The target is an archaeal PRC-barrel domain protein, or possibly one domain of it: MKIFAEELRNKEIYSSDGLKLGIIDNLVVDTKTGKVLHILVWPAETVDMTRFRVDSQQRIVLPFNKIKSIKDVVIMAPLSE

The starting antibody Fv, with its heavy chain (HC) and light chain (LC) each numbered sequentially: VH: EVQLQESGPSLVKPSQTLSLTCSVTGDPVTKRSWSWIRKFPGNKLEYMGYIGQSGITYYHPSLKSRISITRDTSKNQYYLQLNSVTTEDTATYYCASRRGSVWGAGTTVTVSS VL: DIVLTQSPATLSVTPGDSVSLSCRASQSVYKPLHWYQQKSHESPRLLIKYANILQSGIPSRFSGSGSGTDFTLSINSVETEDFGMYFCQQLYQNPSTFGGGTKLEIK

Co-folded model of the target and the binder:
Amino acid sequence: MKIFAEELRNKEIYSSDGLKLGIIDNLVVDTKTGKVLHILVWPAETVDMTRFRVDSQQRIVLPFNKIKSIKDVVIMAPLSE
Amino acid sequence: EVQLQESGPSLVKPSQTLSLTCSVTGDPVTKRSWSWIRKFPGNKLEYMGYIGQSGITYYHPSLKSRISITRDTSKNQYYLQLNSVTTEDTATYYCASRRGSVWGAGTTVTVSS
Amino acid sequence: DIVLTQSPATLSVTPGDSVSLSCRASQSVYKPLHWYQQKSHESPRLLIKYANILQSGIPSRFSGSGSGTDFTLSINSVETEDFGMYFCQQLYQNPSTFGGGTKLEIK
């Protein structure tokens, strides 16, 4: 499935267990491999920031390879291992 | 719909402790990080601190020696205590969600002899 | 602390005018900058989050732009209910700080 990166921007993102994560702001790409590594998300009010990796701009950093579906909202696979 | 309502005294004497309550309706108090913000005469806003979902707190450095933010999950409330107040603590006090999407109506507290 | 300077202090306009309000940070705050409206005897209302994301329920005549140190709140075609105080807040670095406000008033 192909999607333009701009189409992800400002979509709401949820975990598959129903947790609202926030709003997608940007992607992190590895310039050597061309792989998208991370999604940068403005956290929802309900997000406990202590449970996530947080960048210098106060965005939560989520693994791109955990995206489960992309429709009107983005659904992540469970983030705990 | 989440709603916030401040309650507490409108007058406190210098050197006493200011104690305010924020009653949360619509969601459990543990569902968000919650803050206290005050507005001084002259429209200056100060972010006093917050309590996170895990119960971890952050306090403004200028207040750290005399501020406490706590919560009671059984009452669905969180609290502000500000020790050793002076007339410079006279302000309108707001409870609000940490990221600003929900605010209480505010309560005016005057510190005066 | 990061200082936010809002200008102008007062902006007098006629309903229907389009306006821009400025918020400048003493150092980069990147994108975590929120805009609030506060009318007399009311609590603040969130308008714009993260510099340019419109809060749910806010009319589309409000928009935000900027990143880093220079931020703008724009109101296209001001309506009579828009008069009041406007504040910016940075949430990039603790302690979070607010600007001094811009009063939007009827000419």

Every structure and effect described here comes from a computer prediction, not a measurement.

Q: LC Y50, in CDR-L2, rests against target W42. Does Y50→W raise predicted binding?

A: It doesn't; it lowers it sharply. The variant cannot be placed reliably on the target, so no contacts explain why the larger ring fares badly in this setting.

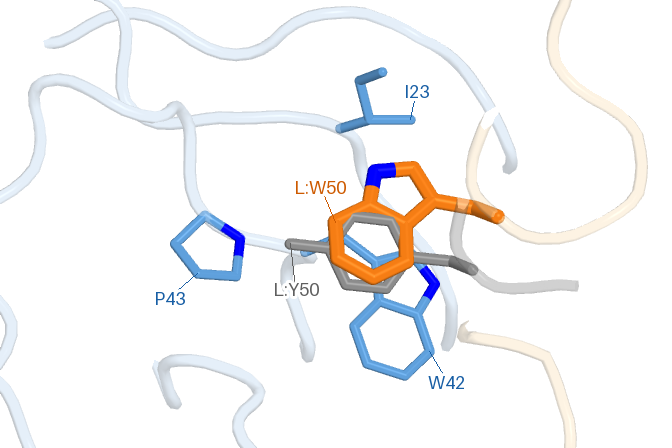
LC Y50→W near target I23, W42 and P43, with the old side chain gray, the new one orange and the target blue. Here and below, any dashes link polar atoms that lie close in one sampled model; the description keeps to bonds found in a majority of the models.

Q: How does LC Y50→L, at the same contact with target W42, affect complex formation?

A: It is predicted to be strongly disfavoured, again with no dependable structure. Leucine lacks a ring, but the tryptophan result suggests that a ring alone is not enough.

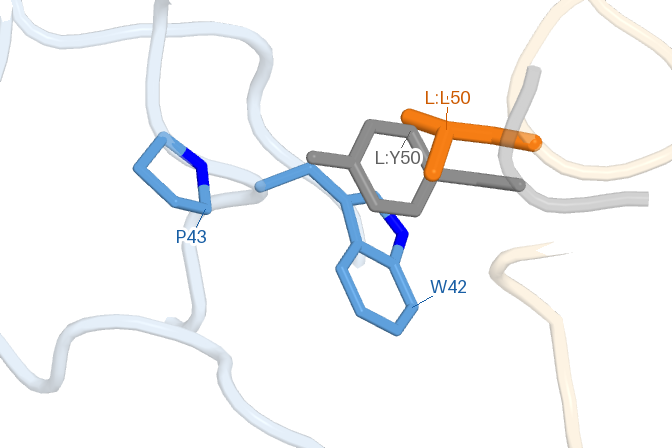
LC Y50→L near target W42 and P43.

Q: HC R99, in CDR-H3, lies against target E45 and hydrogen-bonds to it through its backbone. LC V29, in CDR-L1, makes no lasting contact. Should HC R99→W with LC V29→I be avoided?

A: No, the pair boosts predicted binding, and both mutations carry forward. HC W99 keeps the E45 contacts and spreads onto target P43 and Q58, while LC I29 stays uninvolved. HC R98 gains a hydrogen bond to target Q58 and LC Y30 one to target D25, though LC K31 leaves target W42. The broad ring plausibly helps, but neither mutation is tested alone.

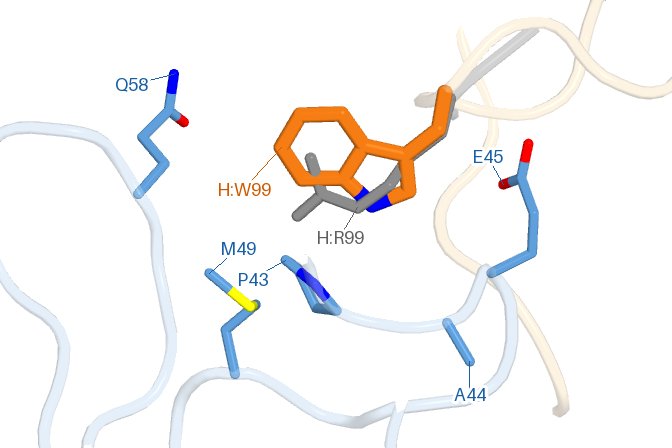
HC R99→W among target P43, A44, E45, M49 and Q58.

Q: HC S33, in CDR-H1, grazes target E45, and HC S97, in CDR-H3, hydrogen-bonds to it. Does S33→D with S97→T strengthen predicted binding?

A: It doesn't; it weakens it greatly. HC T97 keeps the hydrogen bond, and HC D33 brushes target E45 and M49. An acid beside the glutamate may be repelled, or threonine's methyl may crowd it.

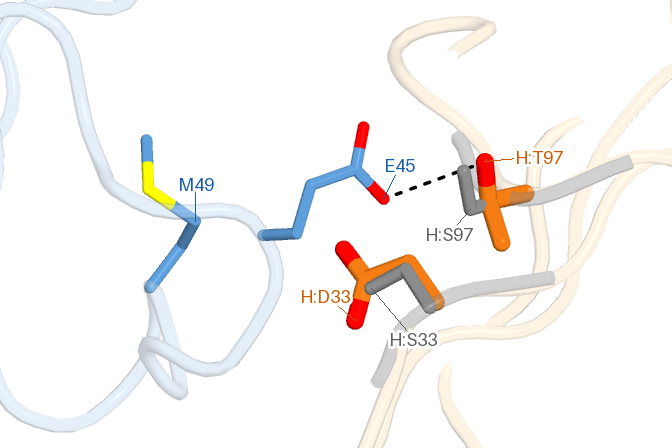
HC S33→D and S97→T near target E45 and M49.

Q: HC S101, in CDR-H3, sits against target E45 and hydrogen-bonds to it with both backbone and side chain. What does S101→N do to complex formation?

A: It is predicted to be heavily disfavoured, and no reliable arrangement emerges. Asparagine can donate hydrogen bonds too, so serine's small size and exact reach probably matter.

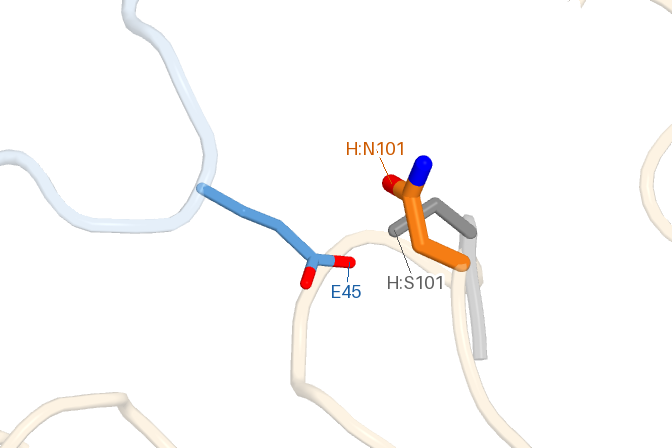
HC S101→N beside target E45.

Q: Should HC S101→K, at that same E45 contact, be avoided when paired with LC K49→F, a framework position skimming target I23?

A: Yes, predicted binding drops steeply, leaving the structure uncertain. Lysine complements glutamate's charge but may be too long here, and the phenylalanine could also contribute.

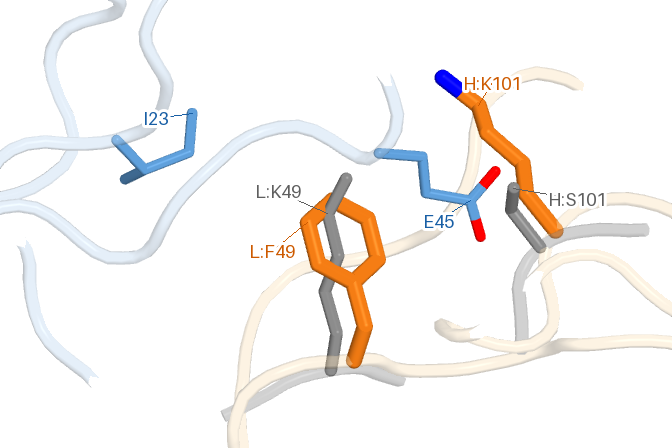
HC S101→K and LC K49→F with target E45 and I23.

Q: HC R32, in CDR-H1, leans on target E45. Does R32→W raise predicted binding?

A: It does, and it joins the best design so far. HC W32 covers both E45 and T46, and LC K31 gains a salt bridge with target D25. The arginine showed no salt bridge to E45, so a broad surface seems more useful here than a charge.

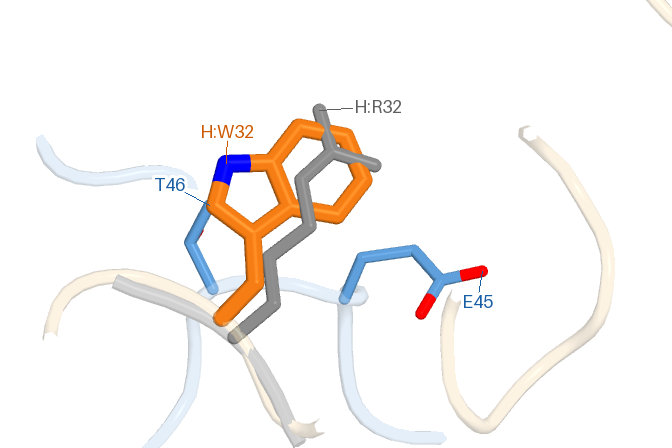
HC R32→W beside target E45 and T46.

Q: HC K31, in CDR-H1, touches target T46, and LC Y50 touches target W42. How does complex formation respond to HC K31→R with LC Y50→S?

A: It is predicted to be strongly disfavoured, with no trustworthy placement. Losing the ring against W42 is a likely cause, as with leucine, though the arginine cannot be cleared.

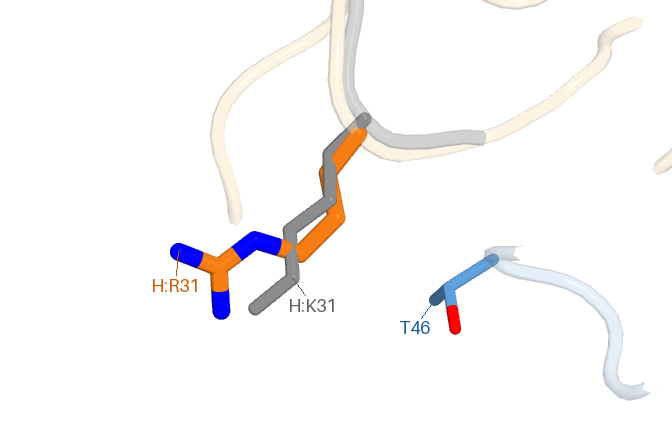
HC K31→R beside target T46.

Q: At those same contacts with target T46 and W42, should HC K31→S with LC Y50→W be avoided?

A: No, predicted binding improves, and both mutations are kept. HC S31 only brushes target E45 and T46, while LC W50 spans target W42 and P43. HC W99 reaches target M49, LC K31 regains target W42 and LC P32 meets target Q57, although HC R98 loses its bond to target Q58.

Y50→W fared badly in the starting design, so its effect evidently depends on context. The shorter HC 31 side chain or the mutations already kept may let the larger ring settle.

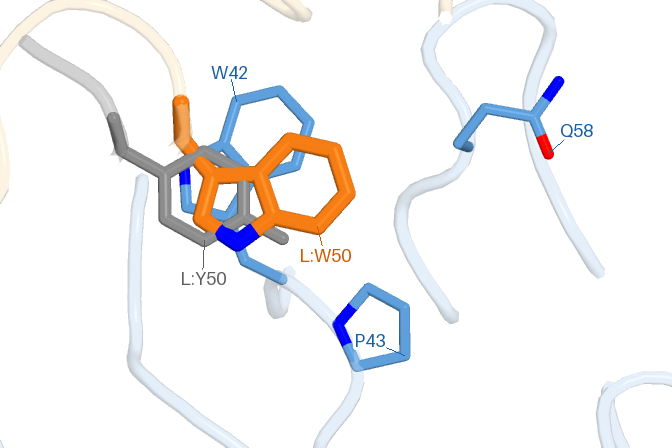
LC Y50→W near target W42, P43 and Q58.

Q: HC I56, in CDR-H2, scarcely reaches target T50, and HC S97 hydrogen-bonds to target E45. Does I56→L with S97→Q raise predicted binding?

A: It doesn't; it lowers it sharply, and no dependable structure results. Both variants that enlarge HC S97 fare badly, suggesting little room beside E45, but each carries another mutation.

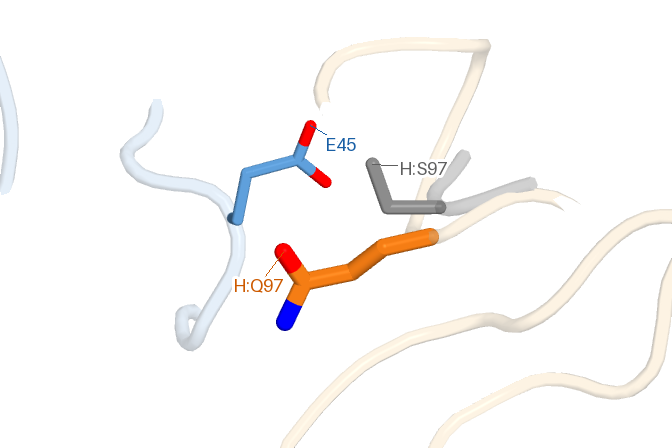
HC S97→Q beside target E45, with the variant laid onto the earlier design's pose.

Q: HC S33 only grazes target E45. What does S33→A do to complex formation?

A: It is predicted to leave it essentially unaffected, and serine stays. Alanine grazes E45 too, so the hydroxyl appears dispensable.

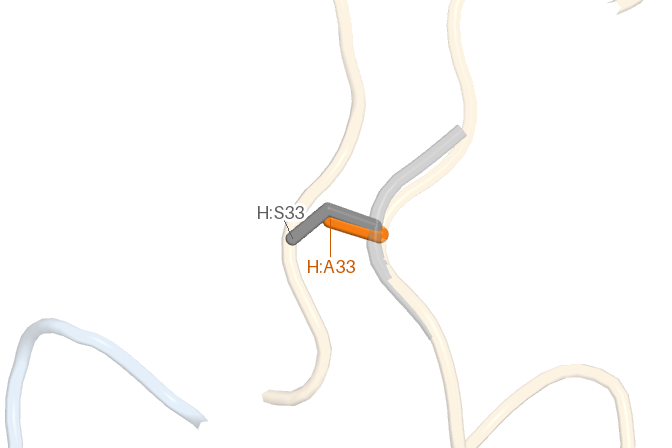
HC S33→A, with no target residue close enough to be drawn.

Q: HC G100, in CDR-H3, makes a backbone hydrogen bond to target E45, and LC Y92, in CDR-L3, lies against target Q57. Should HC G100→R with LC Y92→F be avoided?

A: Yes, predicted binding falls a long way, and the placement becomes unreliable. Replacing glycine is the more drastic change and could distort the loop around E45, but this pair alone cannot establish that.

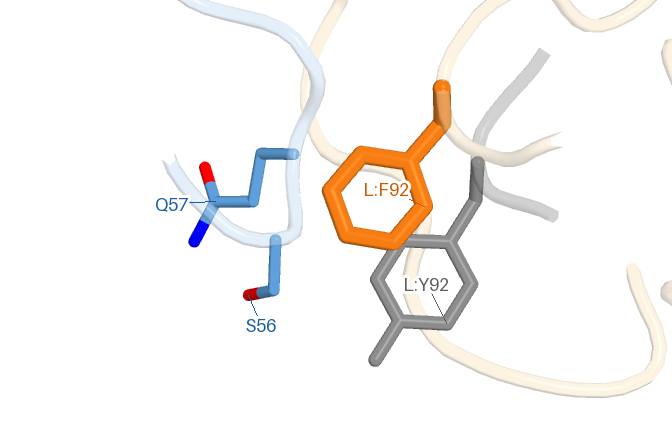
LC Y92→F near target S56 and Q57.

Q: LC Y30, in CDR-L1, rests on target Q57. Does Y30→D raise predicted binding?

A: It doesn't; it stays about level, and tyrosine is retained. LC D30 still touches Q57 and adds a hydrogen bond to it, perhaps offsetting the lost ring.

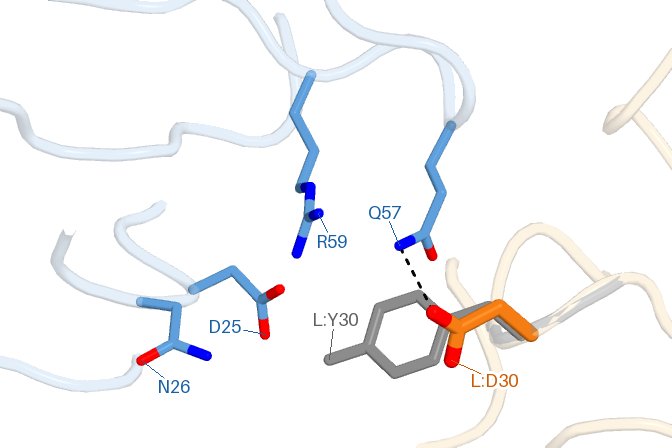
LC Y30→D among target D25, N26, Q57 and R59.

Q: HC Q53, in CDR-H2, hydrogen-bonds to the backbone of target E45, T46 and V47 and touches D48. LC P32, in CDR-L1, contacts target W42 and Q57. How does complex formation fare with HC Q53→H and LC P32→M?

A: It is predicted to be strongly disfavoured. HC H53 loses the bond to E45, and although LC M32 adds target Q58, HC W99 leaves target M49, LC W50 leaves target P43 and LC Y92 leaves target Q57. Either substitution may shift how the loops sit.

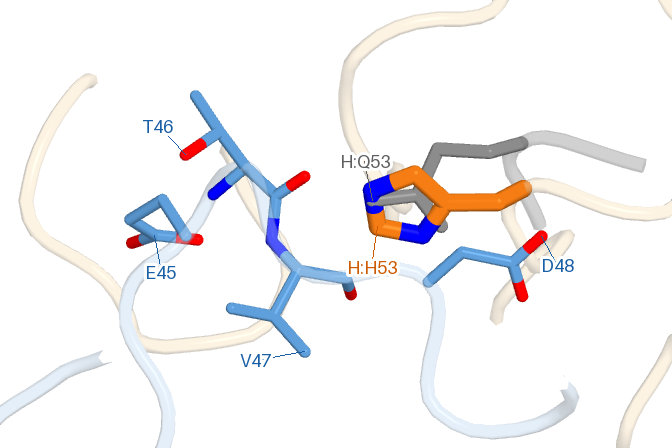
HC Q53→H along target E45, T46, V47 and D48.

Q: HC G100 bonds to target E45, and LC Y92 touches target Q57. Should HC G100→E with LC Y92→H be avoided?

A: Yes, predicted binding drops markedly. HC E100 keeps the backbone bond and LC H92 hydrogen-bonds to Q57, but HC S101 no longer sits snugly against E45. Repulsion between the glutamates is plausible, though the poor arginine variant suggests that losing glycine itself may matter.

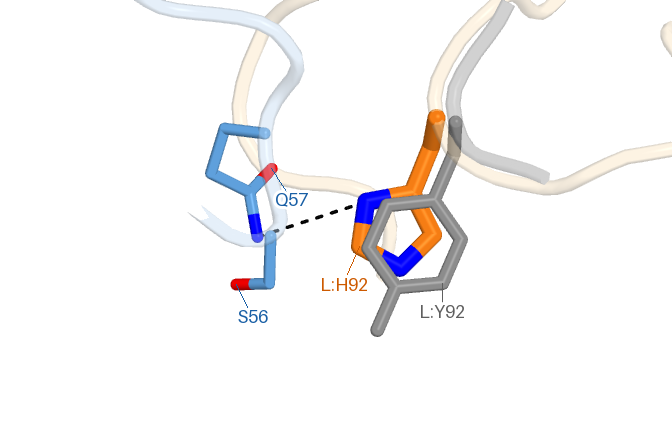
LC Y92→H near target S56 and Q57.

Q: Does LC Y92→Q alone, at the contact with target Q57, raise predicted binding?

A: It doesn't; there is little change, and it is not adopted. LC Q92 trades that contact for a backbone hydrogen bond to target Q58, so a ring seems optional here.

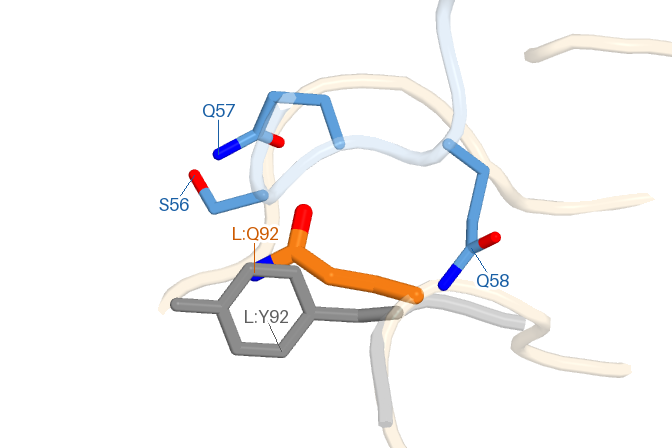
LC Y92→Q near target S56, Q57 and Q58.

Q: How does LC Y92→F alone, again beside target Q57, affect complex formation?

A: It is predicted to make no real difference, and tyrosine stays. Phenylalanine keeps the Q57 contact, and LC Y30 picks up target R59. This points to HC G100→R as the source of the earlier loss.

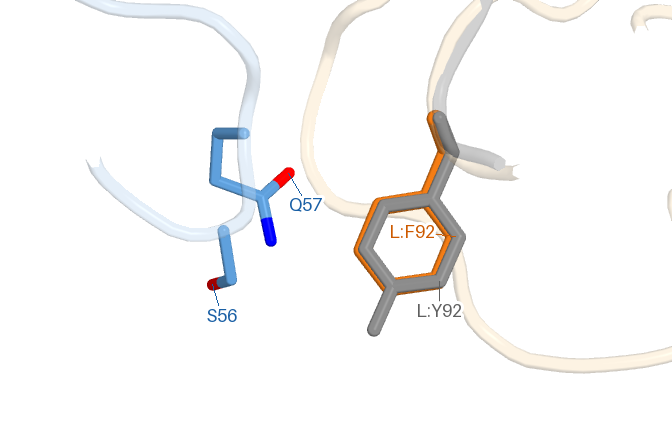
LC Y92→F beside target S56 and Q57.

Q: LC P32 contacts target W42 and Q57, while LC L91, in CDR-L3, skims target Q58. Should P32→V with L91→A be avoided?

A: Yes, predicted binding drops steeply. Both positions keep their contacts, and only the one between HC W99 and target M49 disappears, which hardly explains so large a loss. Proline's rigidity or leucine's bulk may support the loops.

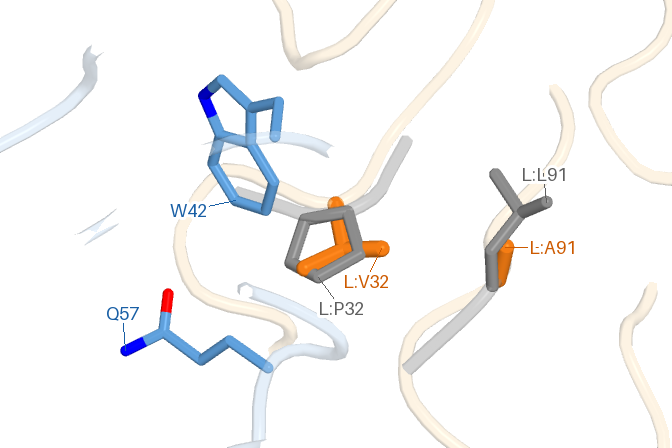
LC P32→V and L91→A near target W42 and Q57.

The best design overall carries HC K31→S, R32→W and R99→W with LC V29→I and Y50→W. It has a confidently modelled interface and is predicted to bind far better than the start: VH: EVQLQESGPSLVKPSQTLSLTCSVTGDPVTSWSWSWIRKFPGNKLEYMGYIGQSGITYYHPSLKSRISITRDTSKNQYYLQLNSVTTEDTATYYCASRWGSVWGAGTTVTVSS VL: DIVLTQSPATLSVTPGDSVSLSCRASQSIYKPLHWYQQKSHESPRLLIKWANILQSGIPSRFSGSGSGTDFTLSINSVETEDFGMYFCQQLYQNPSTFGGGTKLEIK

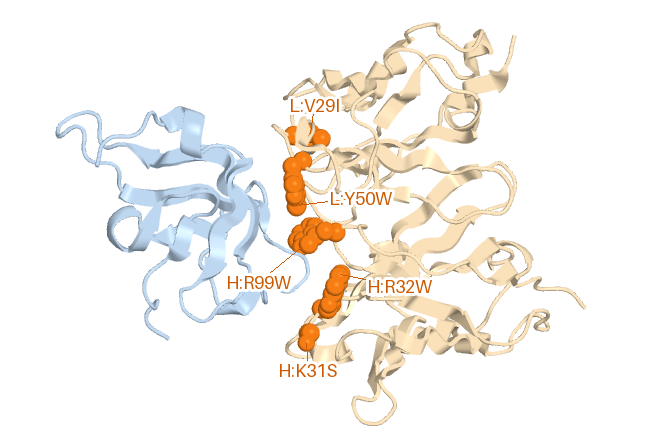
The final complex, with the target pale blue, the binder pale orange and the side chains that differ from the start as orange spheres.

The predictions favour a binder built around target E45. Small residues, HC S97, G100 and S101, hydrogen-bond to it, tryptophans at HC 32 and 99 flank it, and HC Q53 holds the backbone from E45 to V47. Target W42 is met by LC P32 and an aromatic at LC 50, where tryptophan is favoured only in the later setting that includes HC S31. LC K31 supplies a positive charge for target D25, despite lying near target R9.

LC 30 and 92, beside target Q57, tolerate some polar replacements, and HC 33 accepts alanine. The predictions argue against larger or acidic side chains at the small positions around E45, a non-aromatic residue at LC 50, and replacing HC Q53 or LC P32, though much of that evidence comes from paired mutations.